Side-chain recognition between a minibinder and a BON domain-containing protein

The starting design was an 84-residue minibinder modelled against a BON domain-containing protein from Neisseriales.

Target sequence: MKRIASRTLLLAALACSGAFAAHAVYADDAAVAAPTDEQLAISVKQVLDAEPELKPLDLKVSSKKGEVTIEGVMTDDQQMFKAGQAAEKVPGVKFVINKMEQKG

Starting binder sequence: SREVIKKFVASLENYIRIIRRHINSGKPIPPGFLQELIKITQSFIRTVKRVLAEVKAAGDKELTADFEKLLAQFKEVLVELQNQ

The predicted pose of the binder on its target:
Amino acid sequence: MKRIASRTLLLAALACSGAFAAHAVYADDAAVAAPTDEQLAISVKQVLDAEPELKPLDLKVSSKKGEVTIEGVMTDDQQMFKAGQAAEKVPGVKFVINKMEQKG
Amino acid sequence: SREVIKKFVASLENYIRIIRRHINSGKPIPPGFLQELIKITQSFIRTVKRVLAEVKAAGDKELTADFEKLLAQFKEVLVELQNQ
Repeated sequence: MKRIASRTLLLAALACSGAFAAHAVYADDAAVAAPTDEQLAISVKQVLDAEPELKPLDLKVSSKKGEVTIEGVMTDDQQMFKAGQAAEKVPGVKFVINKMEQKG
Repeated sequence: SREVIKKFVASLENYIRIIRRHINSGKPIPPGFLQELIKITQSFIRTVKRVLAEVKAAGDKELTADFEKLLAQFKEVLVELQNQ
């Protein structure tokens, strides 16, 4: 029981405590069954659309090797920060390039 | 790719600019938003430190300088946010 709980806690702690965007800028992530860029963009888009504040913005999401770009027009700076935080939590995202612009 | 990393640098500089606008606005930052800014700034510091180590190891002097500057800027911003 303790050995199983210890291994499970280590795995959960790594998943919960890590900054997901920092795995390797120049390294390939092929060692893990990562989603395709298309699947990742869809997953990120779904997460953004699940936020009531973000859904009306109709944000555009693209991915290249887990490097996610978010584009769109925001009405409030808080929307940019919320979108970035939500996208960073999606499994397979290496980092987020937030290109949201305030109207004007 | 190196081109995407440059775009990431630009996006981080934009975050810093927007955060500094709030700090320098002369208006109090709402407490809930302030905590979000602190959390995202701490997250950016962790990410920038990891990317900096990788670009240094790759020998990319231009990106190394970019991320060293970003790290310093985010650390300064974090202190300013915590003093709000």

Two binder helices formed the interface. On helix 1, Val4, Ile5, Lys7, Phe8 and Ser11 lay against the target's strands, chiefly at Phe95 to Ile97. Further along, Tyr15, Ile18 and Ile19 met the target helix bearing Met80 and Phe81, while Arg21 and His22 engaged its Asp77. From binder helix 2, Phe33, Leu37 and Ile40 also converged on target Phe81.

All structures and effects on binding described here came from computation, not experiment. Each variant was built from and compared with the reference, the best design up to that point.

1. I18K placed a lysine in helix 1, where isoleucine had rested against target Asp77, Met80 and Phe81. With the reference as baseline, it sharply lowered predicted affinity. No reliable binding pose emerged. The cost of burying a charge beside Met80 and Phe81 probably outweighed any attraction to Asp77.

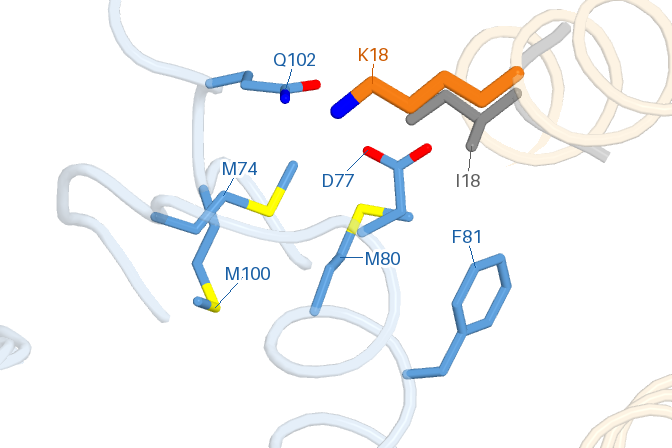
I18K overlaid on the reference pose, with the old side chain gray, the new one orange and target residues, including Asp77, Met80 and Phe81, blue. Each close-up shows one of several predicted models, with close polar atoms joined by dashes; the text counts only contacts that most of the models share.

2. V51M lengthened a helix 2 residue that had no persistent contact with the target. Predicted binding was essentially unaffected, and the mutation was not kept. Met51 reached target Phe95, and binder Arg50 gained a hydrogen bond to the backbone of target Lys94, but these additions brought no evident advantage.

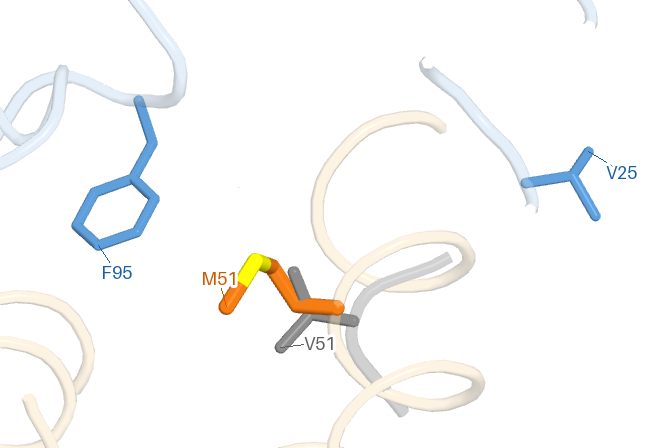
V51M with target Val25 and Phe95.

3. F33Y added a hydroxyl to the helix 2 ring that lay against target Gln78 and Phe81. The computed effect on affinity was strongly detrimental. The variant could not be placed with confidence, perhaps because the hydroxyl found neither room nor a hydrogen-bond partner.

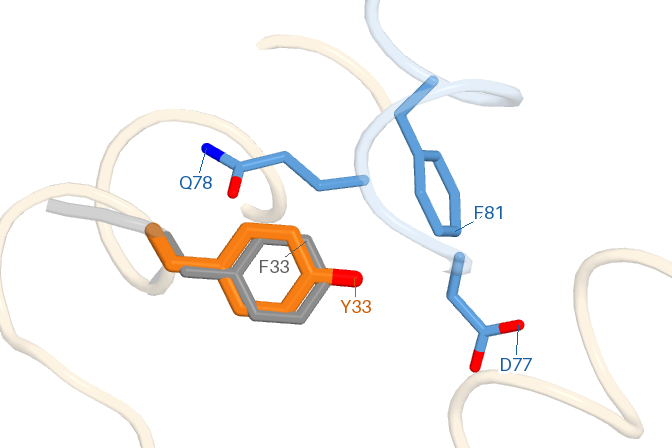
F33Y overlaid on the reference pose, with target Asp77, Gln78 and Phe81.

4. I19M exchanged a branched helix 1 side chain touching target Phe81 for a flexible, unbranched one. Placed in the reference, it shifted modelled binding very unfavorably, leaving no well-defined complex. Since both residues are hydrophobic, shape seemed to matter here.

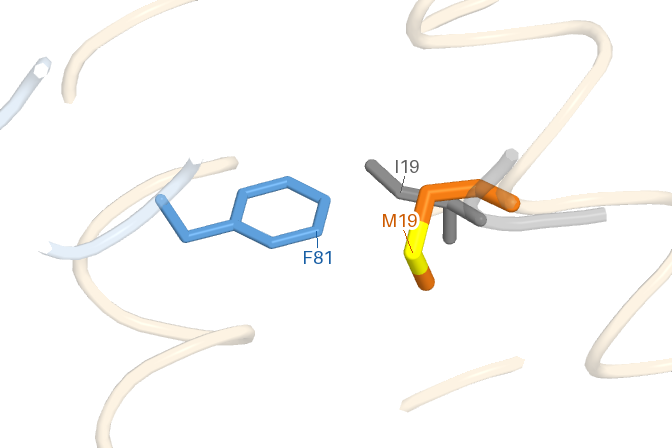
I19M overlaid on the reference pose beside target Phe81.

5. L37V shortened a helix 2 residue that also leaned on target Phe81. In this variant, interaction with the target was predicted to be heavily disfavored, and no dependable pose was found. Valine may have fallen short of the ring, and it is also less suited to a helix than leucine.

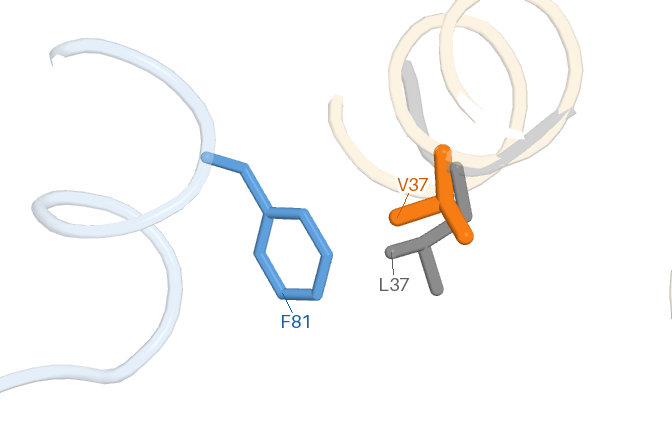
L37V and target Phe81, shown in the reference pose.

6. F8M removed the helix 1 ring that covered target Phe95, Val96 and Ile97. The expected result was a loss of binding, and the binder's placement became uncertain. Methionine preserved hydrophobicity but presumably lacked the broad, flat face that suited this strand.

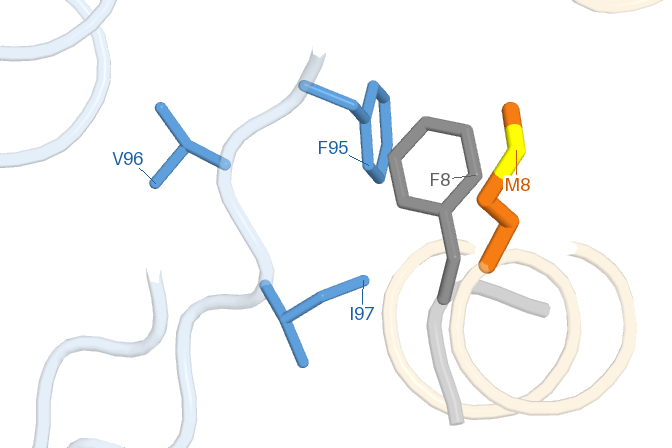
F8M with target Phe95, Val96 and Ile97.

7. L37D put a short acid in place of the leucine adjoining target Phe81. Relative to the reference, it greatly lowered computed affinity. No convincing pose remained, probably because aspartate lost the leucine's packing and would have had to shed water beside an aromatic ring.

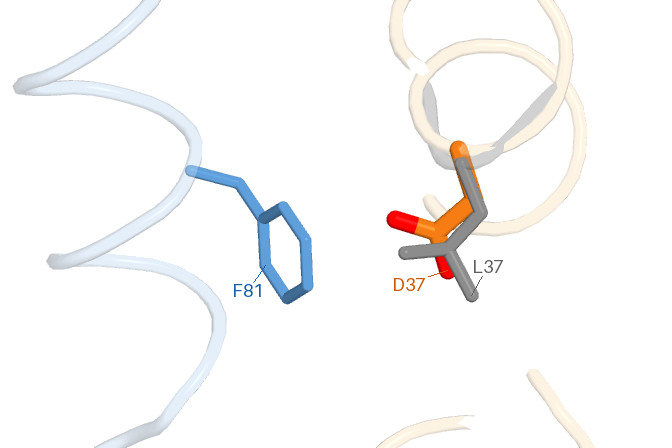
L37D overlaid on the reference pose beside target Phe81.

8. S11W introduced tryptophan where a small helix 1 serine had sat against target Ile97. Predicted binding was severely diminished, with no trustworthy arrangement of the two chains. The helix likely passed too close to the strand to admit an indole ring.

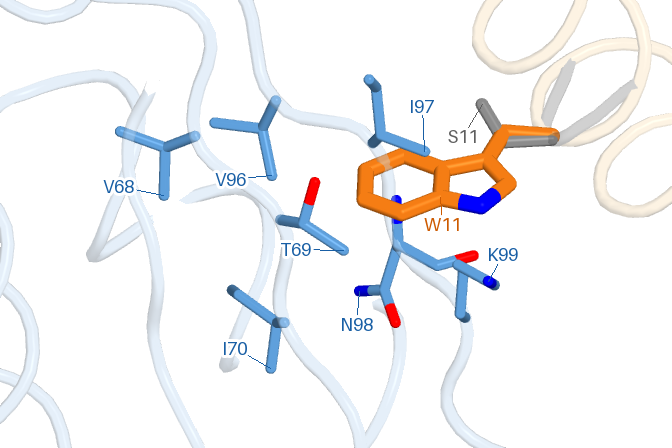
S11W overlaid on the reference pose, with target residues including Val96, Ile97 and Asn98.

9. L37H offered target Phe81 a polar ring in place of its leucine neighbor. The modelled effect on affinity was highly detrimental, and the pose was unresolved. Taken with valine and aspartate, histidine suggested that position 37 needed both the shape and the nonpolar surface of leucine.

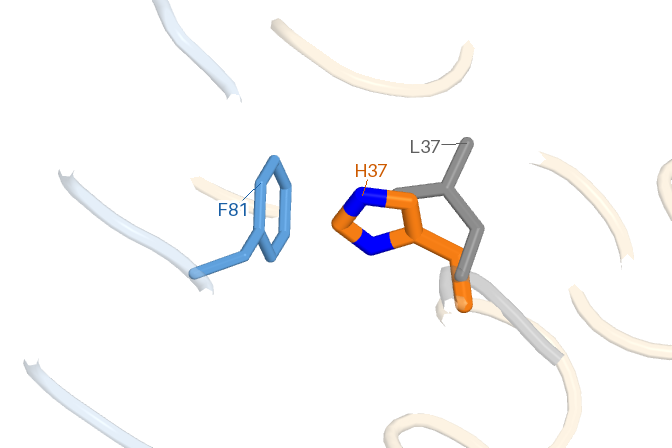
L37H and target Phe81, shown in the reference pose.

10. E36L substituted leucine for a helix 2 glutamate that only grazed target Lys82 and Gln85. It produced a large favorable shift in predicted binding, and the variant became the reference. Leu36 packed against target Phe81, Lys82 and Gln85. Elsewhere, binder Ile40 reached target Gly84, and binder Ser11 and Arg50 formed hydrogen bonds to the backbones of target Asn98 and Lys94, respectively. Leucine probably extended the nonpolar enclosure of Phe81 and helped seat both helices.

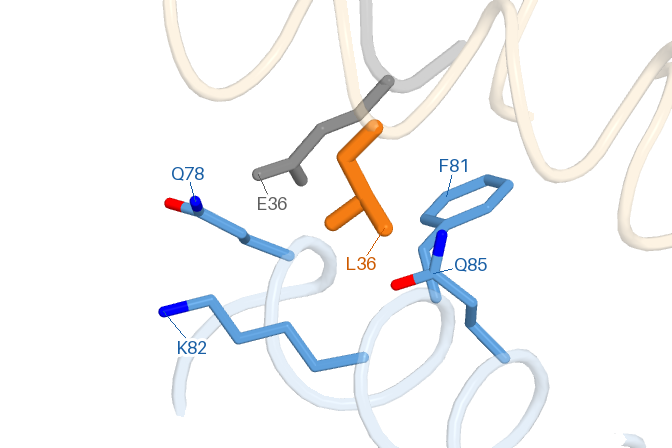
E36L with target Gln78, Phe81, Lys82 and Gln85.

11. F8Q replaced the ring lying across target Phe95, Val96 and Ile97 with a polar amide. Under this mutation, the computed interaction was strongly disfavored. Gln8 still touched Phe95 and Ile97 and hydrogen-bonded to target Glu67, while binder Leu12 met Phe95. However, the Val96 contact disappeared, and binder Val4 and Lys7 lost their packing on the strands. The new hydrogen bond apparently could not make up for the aromatic surface.

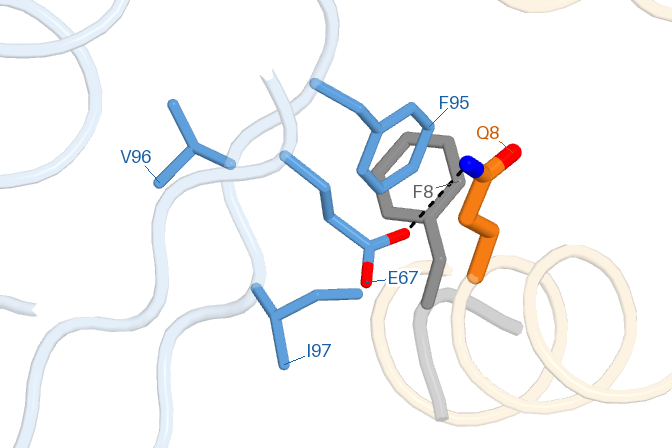
F8Q with target Glu67, Phe95, Val96 and Ile97.

12. L36Q put a neutral amide where leucine had contacted target Phe81, Lys82 and Gln85. The predicted result was a large loss of binding. Gln36 merely brushed those residues and Gln78, and the Ser11 bond to target Asn98 and the Ile40 contact with target Gly84 were lost. The benefit of Leu36 therefore seemed to come from hydrophobic packing more than from removing the original charge.

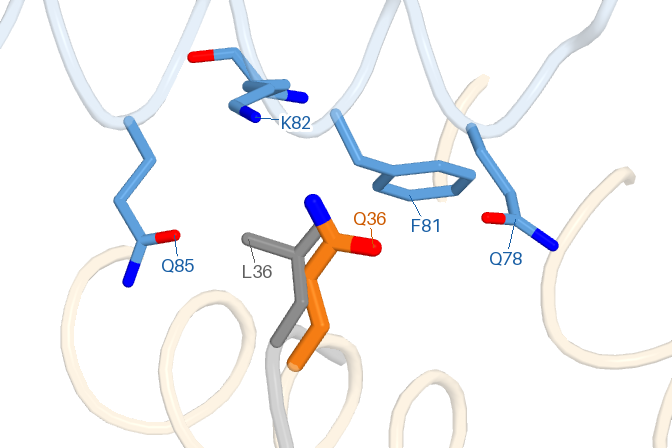
L36Q with target Gln78, Phe81, Lys82 and Gln85.

13. R50S cut back the helix 2 arginine that hydrogen-bonded to the backbone of target Lys94. Against the reference, it lowered modelled affinity. Ser50 made no lasting target contact, presumably being too short to span the gap.

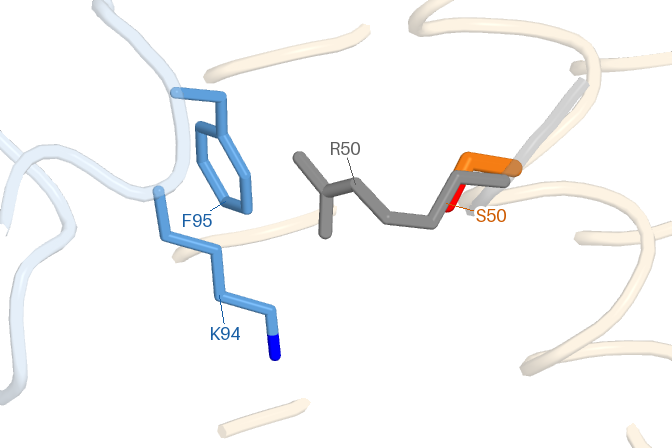
R50S with target Lys94 and Phe95.

14. F8Y added a hydroxyl to the ring resting on target Phe95, Val96 and Ile97. Computed binding was about unchanged, and phenylalanine was retained. Tyr8 made the same contacts. In light of the methionine and glutamine variants, the aromatic ring appeared to be the important feature, with a hydroxyl tolerated here as it had not been at position 33.

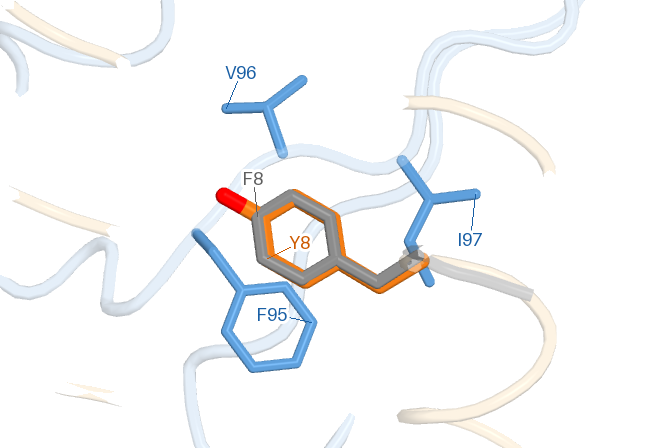
F8Y with target Phe95, Val96 and Ile97.

15. K39E reversed the charge of a helix 2 residue in glancing contact with target Gln85. The predicted effect on affinity was beneficial, and the mutation joined E36L in the reference. Glu39 formed a hydrogen bond with Gln85. A carboxylate is a good acceptor for an amide donor, which plausibly accounted for the gain.

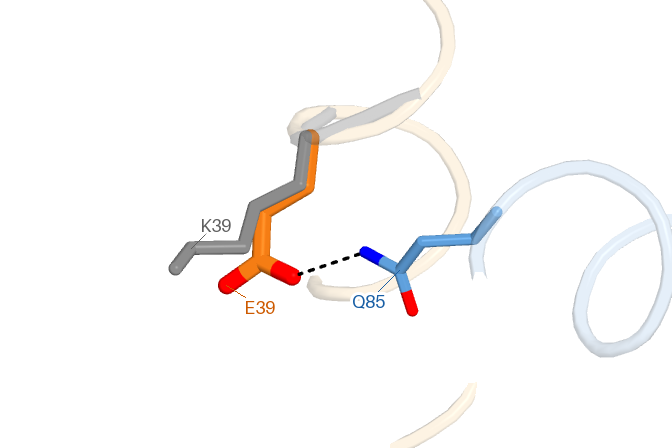
K39E with target Gln85.

16. Y15Q removed a helix 1 tyrosine that lay against target Met80, Phe81 and Asn98 and hydrogen-bonded to the last. Introduced into the reference, it shifted predicted binding favorably and was carried forward. Gln15 kept the Met80 and Phe81 contacts but gave up Asn98. Binder Phe33 gained contact with target Asp77, while binder Ile40 lost target Phe81 and Gly84. The smaller residue may have relieved crowding, but the contacts alone did not explain the improvement.

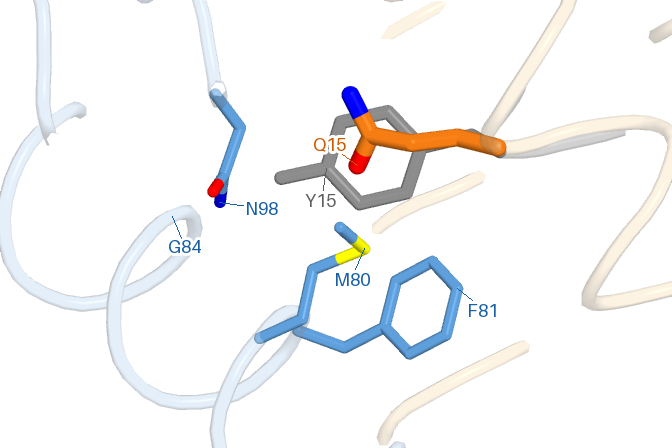
Y15Q with target Met80, Phe81, Gly84 and Asn98.

17. I18V trimmed one carbon from the isoleucine facing target Asp77, Met80 and Phe81. In this variant, the interaction was expected to be largely unaffected, and the reference kept isoleucine. Val18 touched the same residues, suggesting that a position which had rejected lysine could accept a smaller side chain that stayed nonpolar.

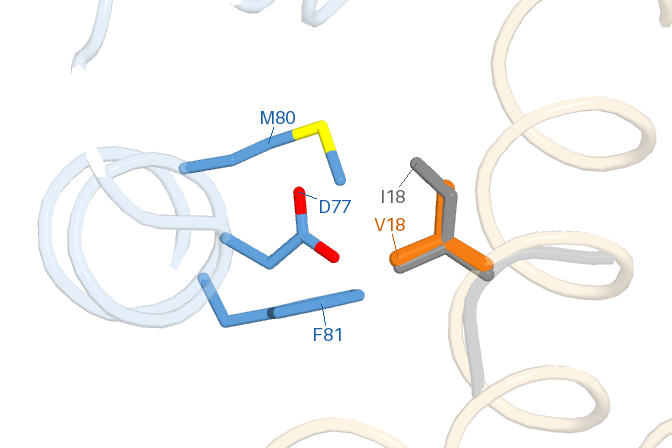
I18V with target Asp77, Met80 and Phe81.

18. R21E reversed the charge of the helix 1 arginine that formed a salt bridge with target Asp77. Adopting it was predicted to cause a severe loss of binding. No credible pose was obtained, most likely because an attractive ion pair had become a pair of repelling acids.

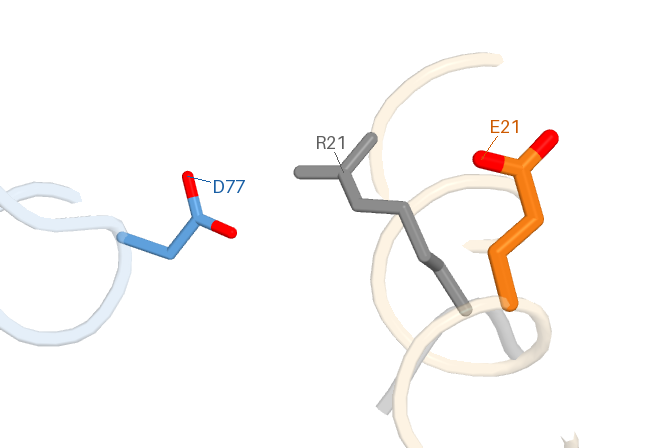
R21E overlaid on the reference pose beside target Asp77.

The best design overall carried E36L, K39E and Y15Q. Its predicted binding was far better than that of the starting design, and its interface was modelled with confidence.

Final binder sequence: SREVIKKFVASLENQIRIIRRHINSGKPIPPGFLQLLIEITQSFIRTVKRVLAEVKAAGDKELTADFEKLLAQFKEVLVELQNQ

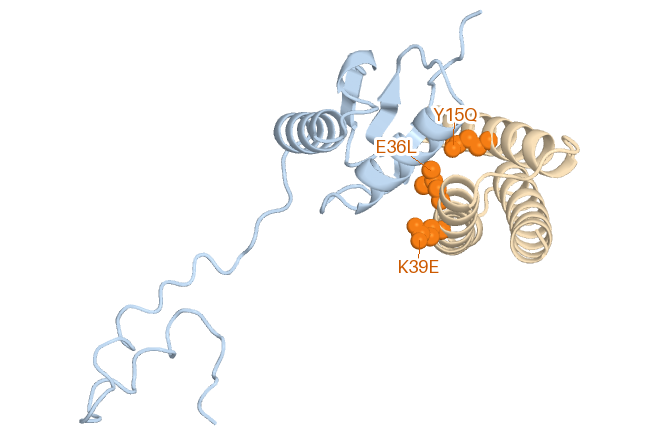
The final complex, with the target pale blue, the binder pale orange and the side chains of Gln15, Leu36 and Glu39 as orange spheres.

The predictions favored a binder that surrounded target Phe81 with well-fitted nonpolar side chains: isoleucine or valine at 18, isoleucine at 19, phenylalanine at 33, and leucines at 36 and 37. Along the target strand from Phe95 to Asn98, they favored an aromatic ring at binder position 8 and a small serine at 11. At position 15, glutamine was preferred to tyrosine.

Polar contacts bordered these patches. The predictions favored Arg21 opposite target Asp77, Glu39 beside target Gln85, and the long Arg50 reaching the backbone of target Lys94. Binder His22 and Ser43 also hydrogen-bonded to target Asp77 and Glu88, respectively, although neither was varied. The changes to avoid were charged or polar groups at the nonpolar positions around Phe81, altered shape at 19 or 37, loss of the ring at 8, bulk at 11, a short side chain at 50, and an acid facing Asp77.